The target is the bacterial protein YlqD.

Target sequence: MAEKQKKAQIILKRQVVTKAVVTPKFKEFLTYELQENIKFYQNKIAEITTQINALSPADPMVQKLLAEKKEAEQYIQAEPSQRAFIKDLDMNSEYSQGPVEGFVTVSTGDNLYEKLGGVEVLVKDGIIMKITTQQSQFDKVTQ

Starting minibinder sequence: SNVSEATKKRVISLGSALVDGKKVDLSVPELIALEFQVEVLNRFGNISDSELRSMVRAIERAKREN

Predicted complex (target, then binder):
């Protein structure tokens, strides 16, 4: 006979994959992130220029700083292509944002492998549209 | 689909050519953009994690050689 335990529970980590629906707002967000990256490189160039101006021209650090400045300038020069690619993304496609850690409570009587199975969360404009439980590797192999 | 078929083919063709050691006439900014594009294709599942790692490594090498 199955006996329900007195809430013998632990919390375990599991992988959660988030995906975003490509919408006009999502493209605006990607463009905003691109603009913030460009601002970062612009500020880095200003900081590097200040550092170079404070050093003797013969200082070995000047060559390293000039190389870092050139690299930052090349990232800025890539912006038009990155912006155009964001515009070309298909509406309503699903963009993976990579895995994050989630938590799950497991109790006596639970199927451990079902509980530890991955979870996928589909988000549209900040709203969770769907939560899907992934089949565990144990279940895939033992079918 | 997640990007046009023409765009997908172009990006994969360029990434694959670099993995095969072929010379591609791309500037460093164009290589930076290509790296972004292969990363996005991976996010949509159009290229595997293994293919992405190979392409990124080849792109980074090409950036150093320019």
């Amino acid at each position: 006979m199955a006996e329900k335990q007195k809430k013998a529970q632990i919390i375990l980590k599991r992988q959660v994959v988030t995906k975003a629906v490509v919408t006009p707002k999502f493209k605006e967000f990607l463009t905003y992130e691109l603009q913030e990256n460009i601002k970062f490189y612009q500020n880095k160039i200003a900081e590097i220029t200040t550092q170079i101006n404070a050093l003797s021209p013969a200082d070995p650090m000047v060559q390293k700083l000039l190389a870092e400045k050139k690299e930052a300038e090349q990232y800025i020069q890539a912006e038009p292509s990155q912006r155009a690619f964001i515009k070309d993304l298909d509406m309503n496609s699903e963009y993976s944002q990579g895995p994050v850690e989630g938590f799950v409570t497991v109790s006596t009587g639970d199927n451990l492998y079902e509980k530890l199975g991955g979870v996928e969360v589909l988000v549209k404009d900040g709203i969770i549209m769907k939560i899907t439980t992934q089949q565990s590797q144990f279940d895939k192999v033992t079918q | 689909s997640n990007v046009s078929e023409a765009t997908k083919k172009r990006v994969i063709s360029l990434g694959s050519a670099l993995v095969d050691g072929k010379k591609v006439d791309l500037s460093v900014p164009e290589l930076i953009a290509l790296e972004f594009q292969v990363e996005v294709l991976n996010r949509f599942g159009n290229i595997s994690d293994s293919e992405l790692r190979s392409m990124v490594r080849a792109i980074e090498r090409a950036k150093r050689e320019n």

All structures and changes in binding described here were predicted by computation, not measured.

Step 1 tried T7L/I32E/R43E, which was predicted to be severely damaging. In the starting binder, T7 rested on target F85, I32 on target Q74, Y75 and A78, and R43 on target Y95, with a backbone hydrogen bond to target S96. The variant could not be placed reliably. Burying a charge in place of I32 was a plausible cause, though the three mutations were not separated.

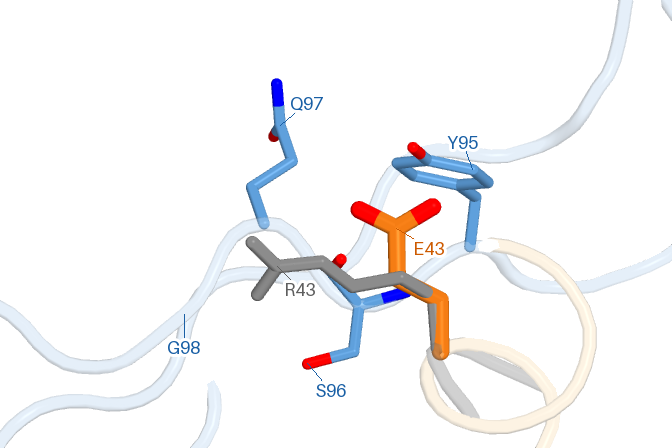
R43E near target Y95 and S96, overlaid on the earlier pose, with the old side chain gray, the new one orange and target residues blue. In every panel, a dashed line is a polar contact in that particular model; the text counts only contacts that most of the models share.

In step 2, K63R scored about level with the starting design. The lysine, in the binder's third helix, only grazed target Y75, whereas the arginine hydrogen-bonded to it. Arginine offers more hydrogen-bond donors, but the new bond brought no clear advantage, and the starting design remained the current lead.

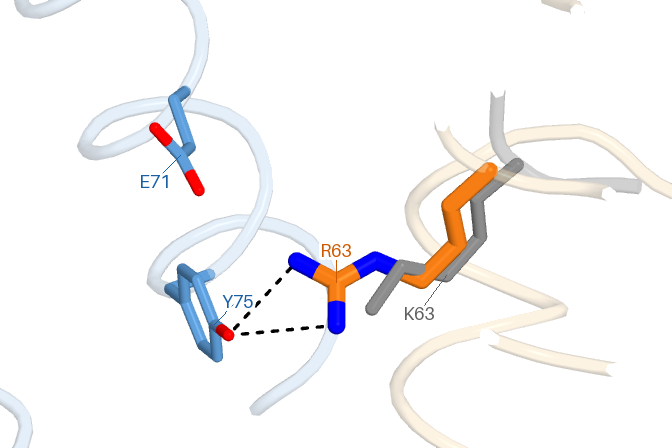
K63R with target E71 and Y75.

Step 3, R43A, was predicted to be tolerated, with no real gain, and was not kept. Like arginine, alanine at this second-helix position lay against target Y95 and made the backbone-to-backbone hydrogen bond with target S96. That bond involves no side-chain atoms, which probably explained why the length and charge of arginine were dispensable.

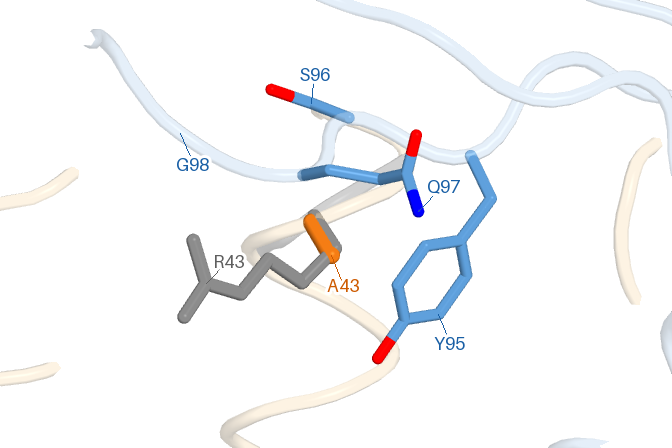
R43A beside target Y95, S96, Q97 and G98.

V3F, in step 4, was predicted to strengthen binding and became the current lead. In the binder's N-terminal loop, valine had offered just a backbone hydrogen bond to target D90. Phenylalanine kept it, lay against target F85, D88, L89 and D90, and added a backbone bond with D88. Binder R43 also gained a bond to the backbone of target S96. The ring's wider nonpolar coverage may have outweighed the losses: binder N2 gave up its bonds to D90, and binder T7 left F85.

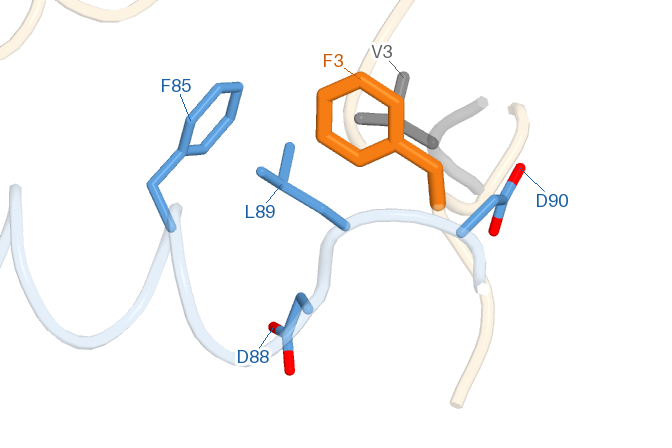
V3F with target F85, D88, L89 and D90.

Step 5 introduced K63F, which was expected to hurt badly. In the current lead, binder K63 hydrogen-bonded to target Y75, and with phenylalanine there was no dependable model of the complex. Since arginine had been tolerated, this position seemed to suit a flexible polar side chain better than a rigid ring with no donor.

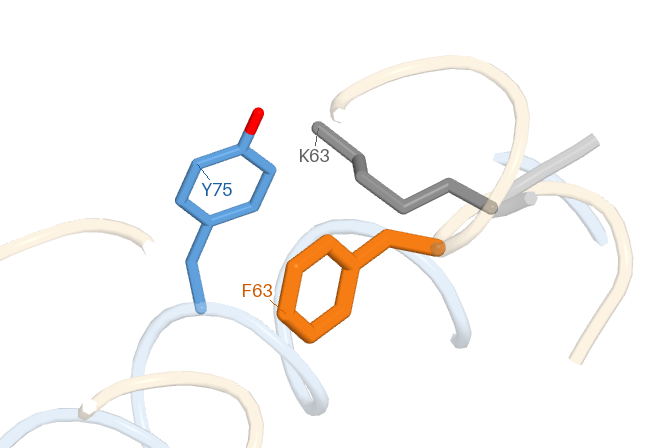
K63F near target Y75, superimposed on the earlier pose.

In step 6, F3I/V28K/K63A scored far below the current lead. The mutations took the ring away from target F85 and L89, put a charge where binder V28 met target Q74, and removed the amine that bonded to target Y75. No convincing binding mode emerged, and any of these changes could have contributed.

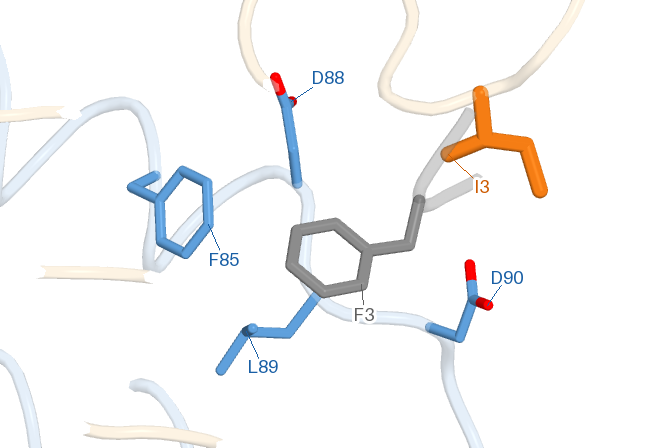
F3I on the earlier pose, with target F85, D88, L89 and D90.

Step 7 combined F3Y/F36H/F44P and was predicted to weaken binding greatly. Besides altering the loop ring, it replaced binder F36, which had covered target Q82, F85 and I86, and binder F44, which had nestled among target V22, L89, S93, E94 and Y95. The variant's placement was uncertain. Histidine is more polar than phenylalanine and proline disrupts helices, so both packing and fold may have suffered.

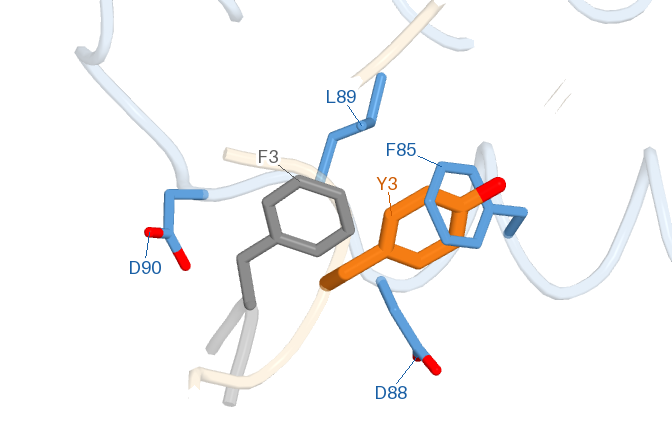
F3Y overlaid on the earlier pose beside target F85, D88, L89 and D90.

P29A/Q37G/F44Y, step 8, was predicted to be highly damaging. All three sites lay in the binder's second helix, where P29 had met target Q74 and Q77, Q37 had met target F85, and F44 had occupied the patch around target V22 and L89. Glycine could have loosened the helix, or the tyrosine hydroxyl could have fitted poorly, but no trustworthy complex was available to show either.

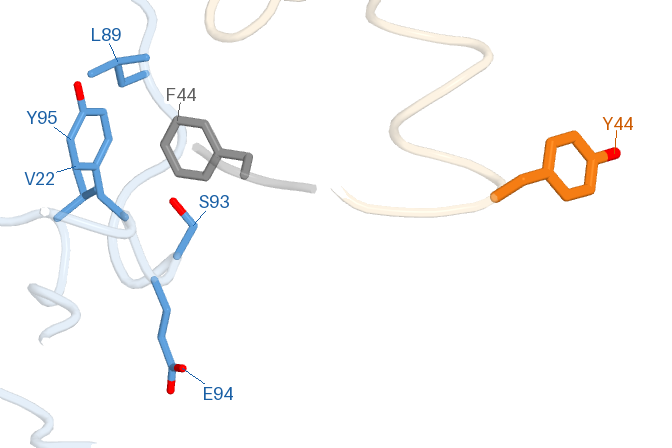
F44Y on the earlier pose, among target V22, L89, S93, E94 and Y95.

Step 9, E39K, was expected to make little difference and was not carried forward. Although this position belonged to the binder's second helix, neither side chain made lasting contact with the target, which probably explained why a charge reversal was tolerated. Binder F3 lost its backbone bond with target D88 at no evident cost.

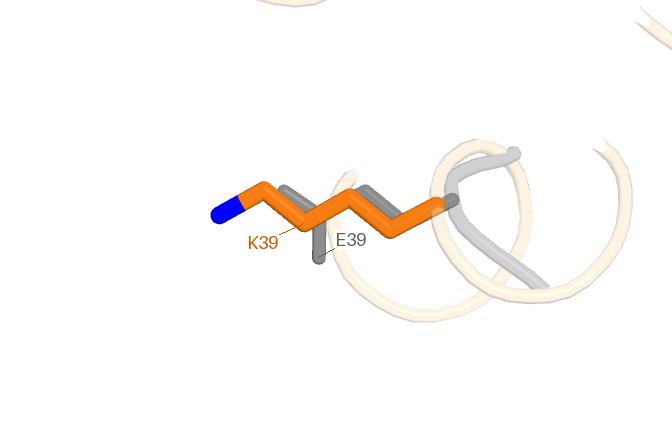
E39K, with no target residue near enough to draw.

In step 10, S1W/P29L/V40W scored far below the current lead. Binder S1 had only brushed target D90, while P29 had sat against target Q74 and Q77, and V40 against target F85. Every replacement added bulk, and the variant found no well-defined position on the target. Crowding at the two helix sites was one possible reason.

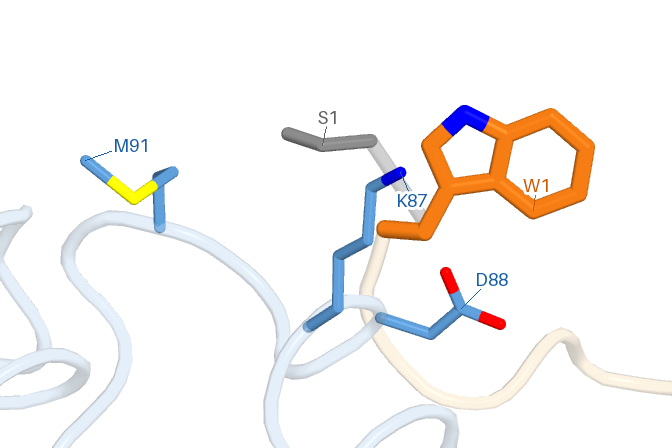
S1W near target K87, D88 and M91, laid over the earlier pose.

V19A, in step 11, was predicted to be advantageous and joined V3F in the current lead. Neither valine nor alanine at this site in the binder's first helix touched the target consistently, so contacts did not explain the gain. Alanine favors helices more than valine does, and an effect on the binder's own fold was a reasonable guess.

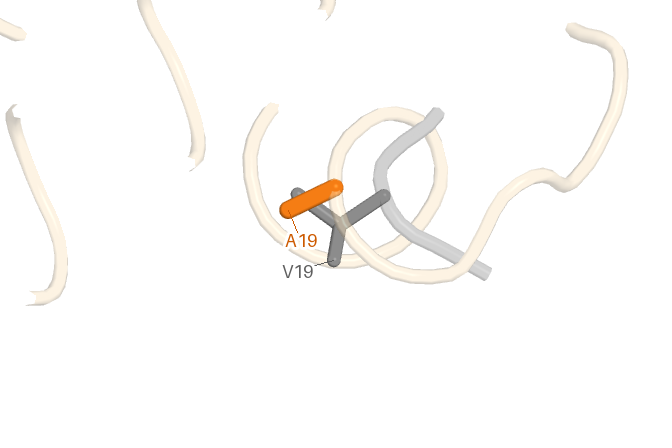
V19A, with no target residue within drawing distance.

Step 12 tried F3Y/I32V/L41F, which was expected to hurt substantially. It added a hydroxyl to the loop ring beside target L89, shortened the side chain lying on target Q74, Y75 and A78, and enlarged binder L41, then in contact with target F85. Each change was chemically modest, yet together they left no credible bound arrangement. The loss could not be assigned to any one of them.

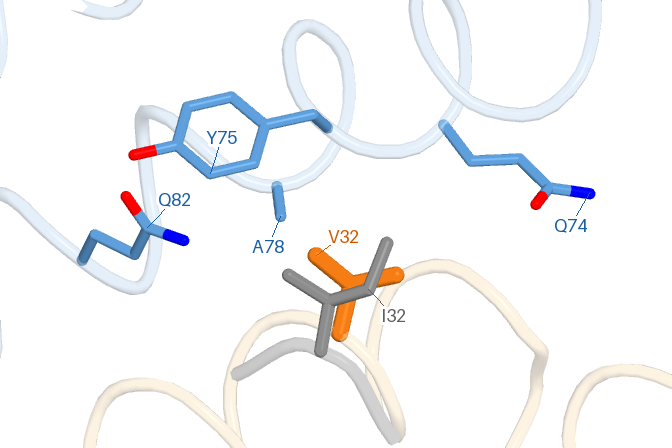
I32V with target Q74, Y75, A78 and Q82.

In step 13, R43T alone was predicted to weaken binding sharply. Arginine had leaned on target Y95 and S96 and bonded backbone to backbone with S96, while the threonine variant could not be positioned with confidence. Alanine had been tolerated in the starting design, so lost length or charge was an unlikely explanation. More probably, threonine's beta-branching disturbed the helical geometry that presented the backbone to S96.

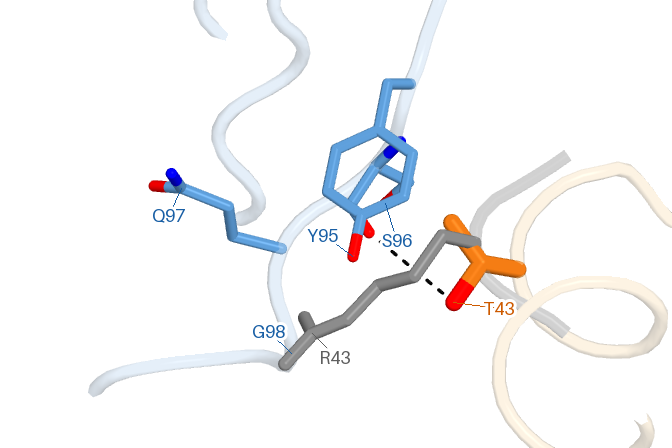
R43T next to target Y95, S96, Q97 and G98.

Step 14, P29W, was predicted to be very damaging. The compact proline, early in the binder's second helix, had fitted against target Q74 and Q77, and tryptophan gave no reliable complex. There may have been too little room against the target helix for an indole, or proline's fixed backbone may have mattered in itself.

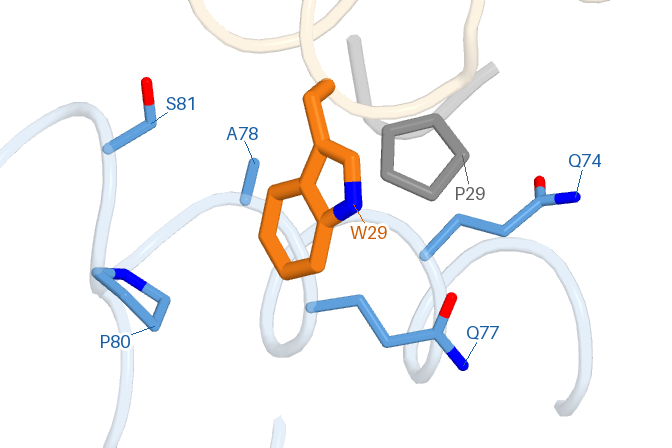
P29W superimposed on the earlier pose, near target Q74, Q77, A78, P80 and S81.

N2G, in step 15, was expected to help, and it entered the current lead alongside V3F and V19A. Asparagine had been only skimming target D88 and D90, whereas glycine formed a backbone-to-backbone hydrogen bond with D90. Its conformational freedom may have let the loop settle more comfortably. Elsewhere, binder V11 reached target F85, and binder R43 stopped packing against target S96 but kept its backbone bond.

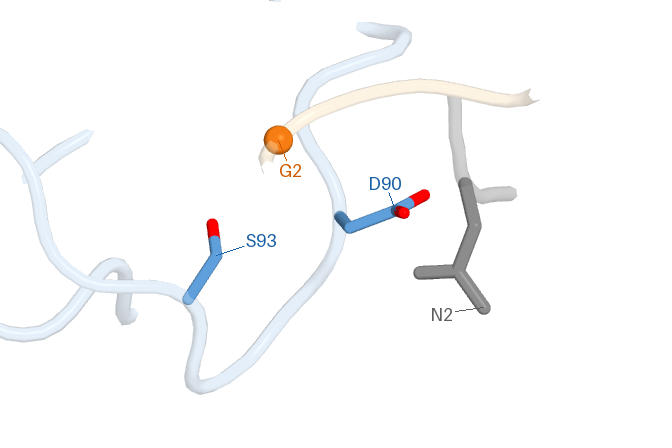
N2G with target D90 and S93, the old binder laid onto the new pose.

Step 16 brought A33Y/F36V/R43L, which scored far below the current lead. Binder A33 had made only glancing contact with target A78, S81 and Q82, and tyrosine may have been too large for that gap. Valine would cover less of target Q82, F85 and I86 than binder F36 had, and leucine changed the side chain beside target Y95. With no dependable structure, the individual effects stayed unresolved.

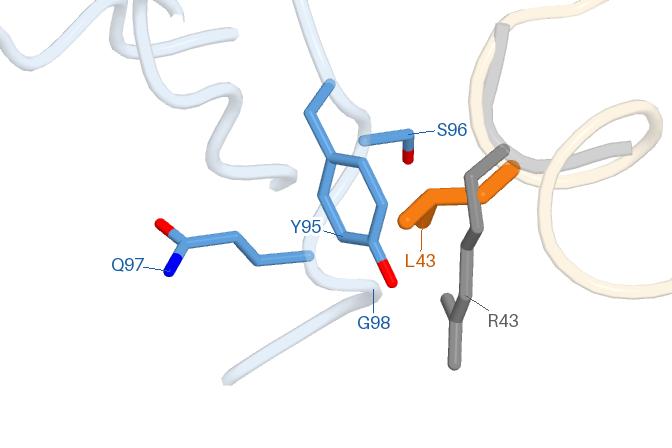
R43L on the earlier pose, beside target Y95, S96, Q97 and G98.

In step 17, G2V/P29Q/F44M was predicted to weaken binding severely. Binder V2 lost glycine's backbone bond with target D90 and merely grazed target D88. Binder Q29 kept target Q77 but lost Q74 and A78, and binder M44 kept target V22 and Y95 but lost L89, S93 and E94. Binder F3 also lost its bond to D90, and binder V11 left target F85. A new salt bridge from binder K8 to D90, and new packing of binder V40 on L89 and binder L41 on F85, apparently could not make up for thinner contact at all three mutated sites.

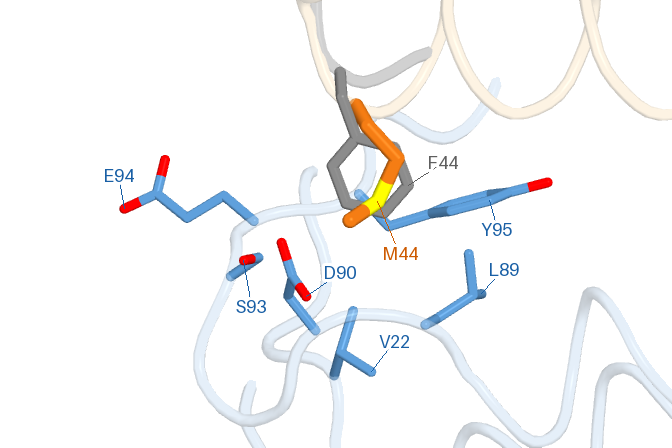
F44M with target V22, L89, D90, S93, E94 and Y95.

F3V/Q37E/R43K, step 18, scored above the current lead and replaced it. The restored valine kept contact with target F85 and the backbone bond to target D90, but gave up target D88 and L89. Binder E37 lay on F85 as glutamine had, and binder K43 preserved both the contact with target Y95 and the backbone bond with target S96. Binder V11 lost touch with F85. These contacts did not explain the improvement, and no single mutation could be credited, but the ring at position 3 was evidently not essential in this setting.

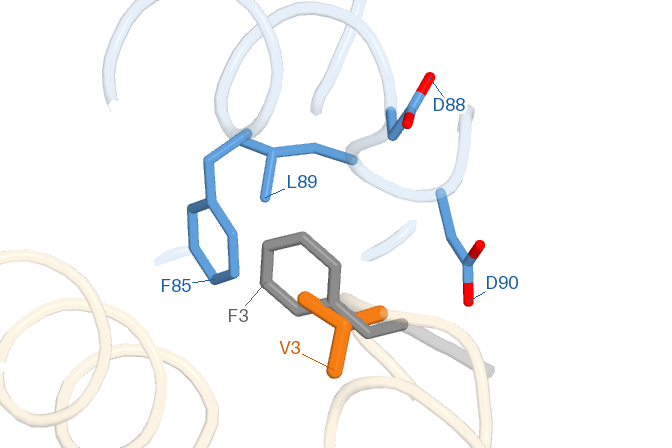
F3V beside target F85, D88, L89 and D90.

Step 19, the reversion G2N, was expected to hurt and was not kept. Asparagine made the same backbone hydrogen bonds to target D90 as glycine, so the bonds alone did not account for the difference. Glycine had now been favored over asparagine in two backgrounds, consistent with a loop shape that is less strained without a side chain.

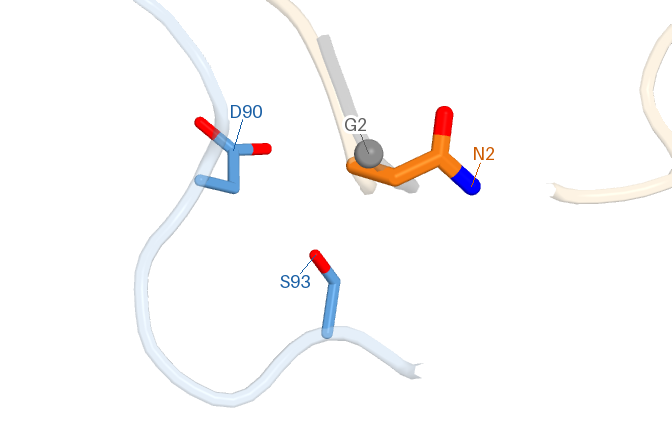
G2N with target D90 and S93.

The best design overall came from step 18. It carried N2G/V19A/Q37E/R43K, with position 3 back at valine, scored far above the starting design and had a confidently predicted interface.

Final sequence: SGVSEATKKRVISLGSALADGKKVDLSVPELIALEFEVEVLNKFGNISDSELRSMVRAIERAKREN

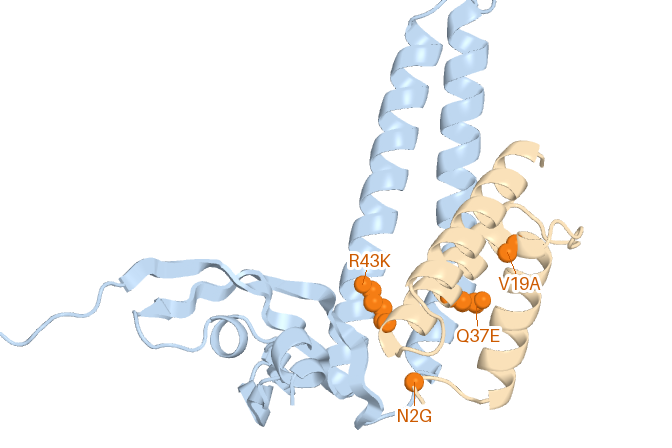
The final complex, with the target pale blue, the binder pale orange and side chains that differ from the start as orange spheres.

Taken together, the predictions favored a largely nonpolar face on the binder's second helix. V28, P29 and I32 supplied compact side chains against target Q74, Y75, Q77 and A78. Binder F36, E37 and V40, helped by T7, gathered around target F85, and binder F44 spread its ring across target V22, L89 and S93 to Y95. Every variant that replaced I32, F36 or F44 fared much worse, although always with other mutations present, so the case for keeping them was less direct than for P29.

Around that core, the predictions favored backbone hydrogen bonds to target D90 and S96. On the binder, that meant glycine at position 2, valine or phenylalanine at 3 depending on the background, and lysine, arginine or alanine at 43. Binder position 63 suited lysine or arginine, able to bond to target Y75, and alanine was preferred to valine at binder position 19, away from the interface. The clearest things to avoid, each predicted to be very damaging alone, were tryptophan at binder position 29, threonine at 43 and phenylalanine at 63.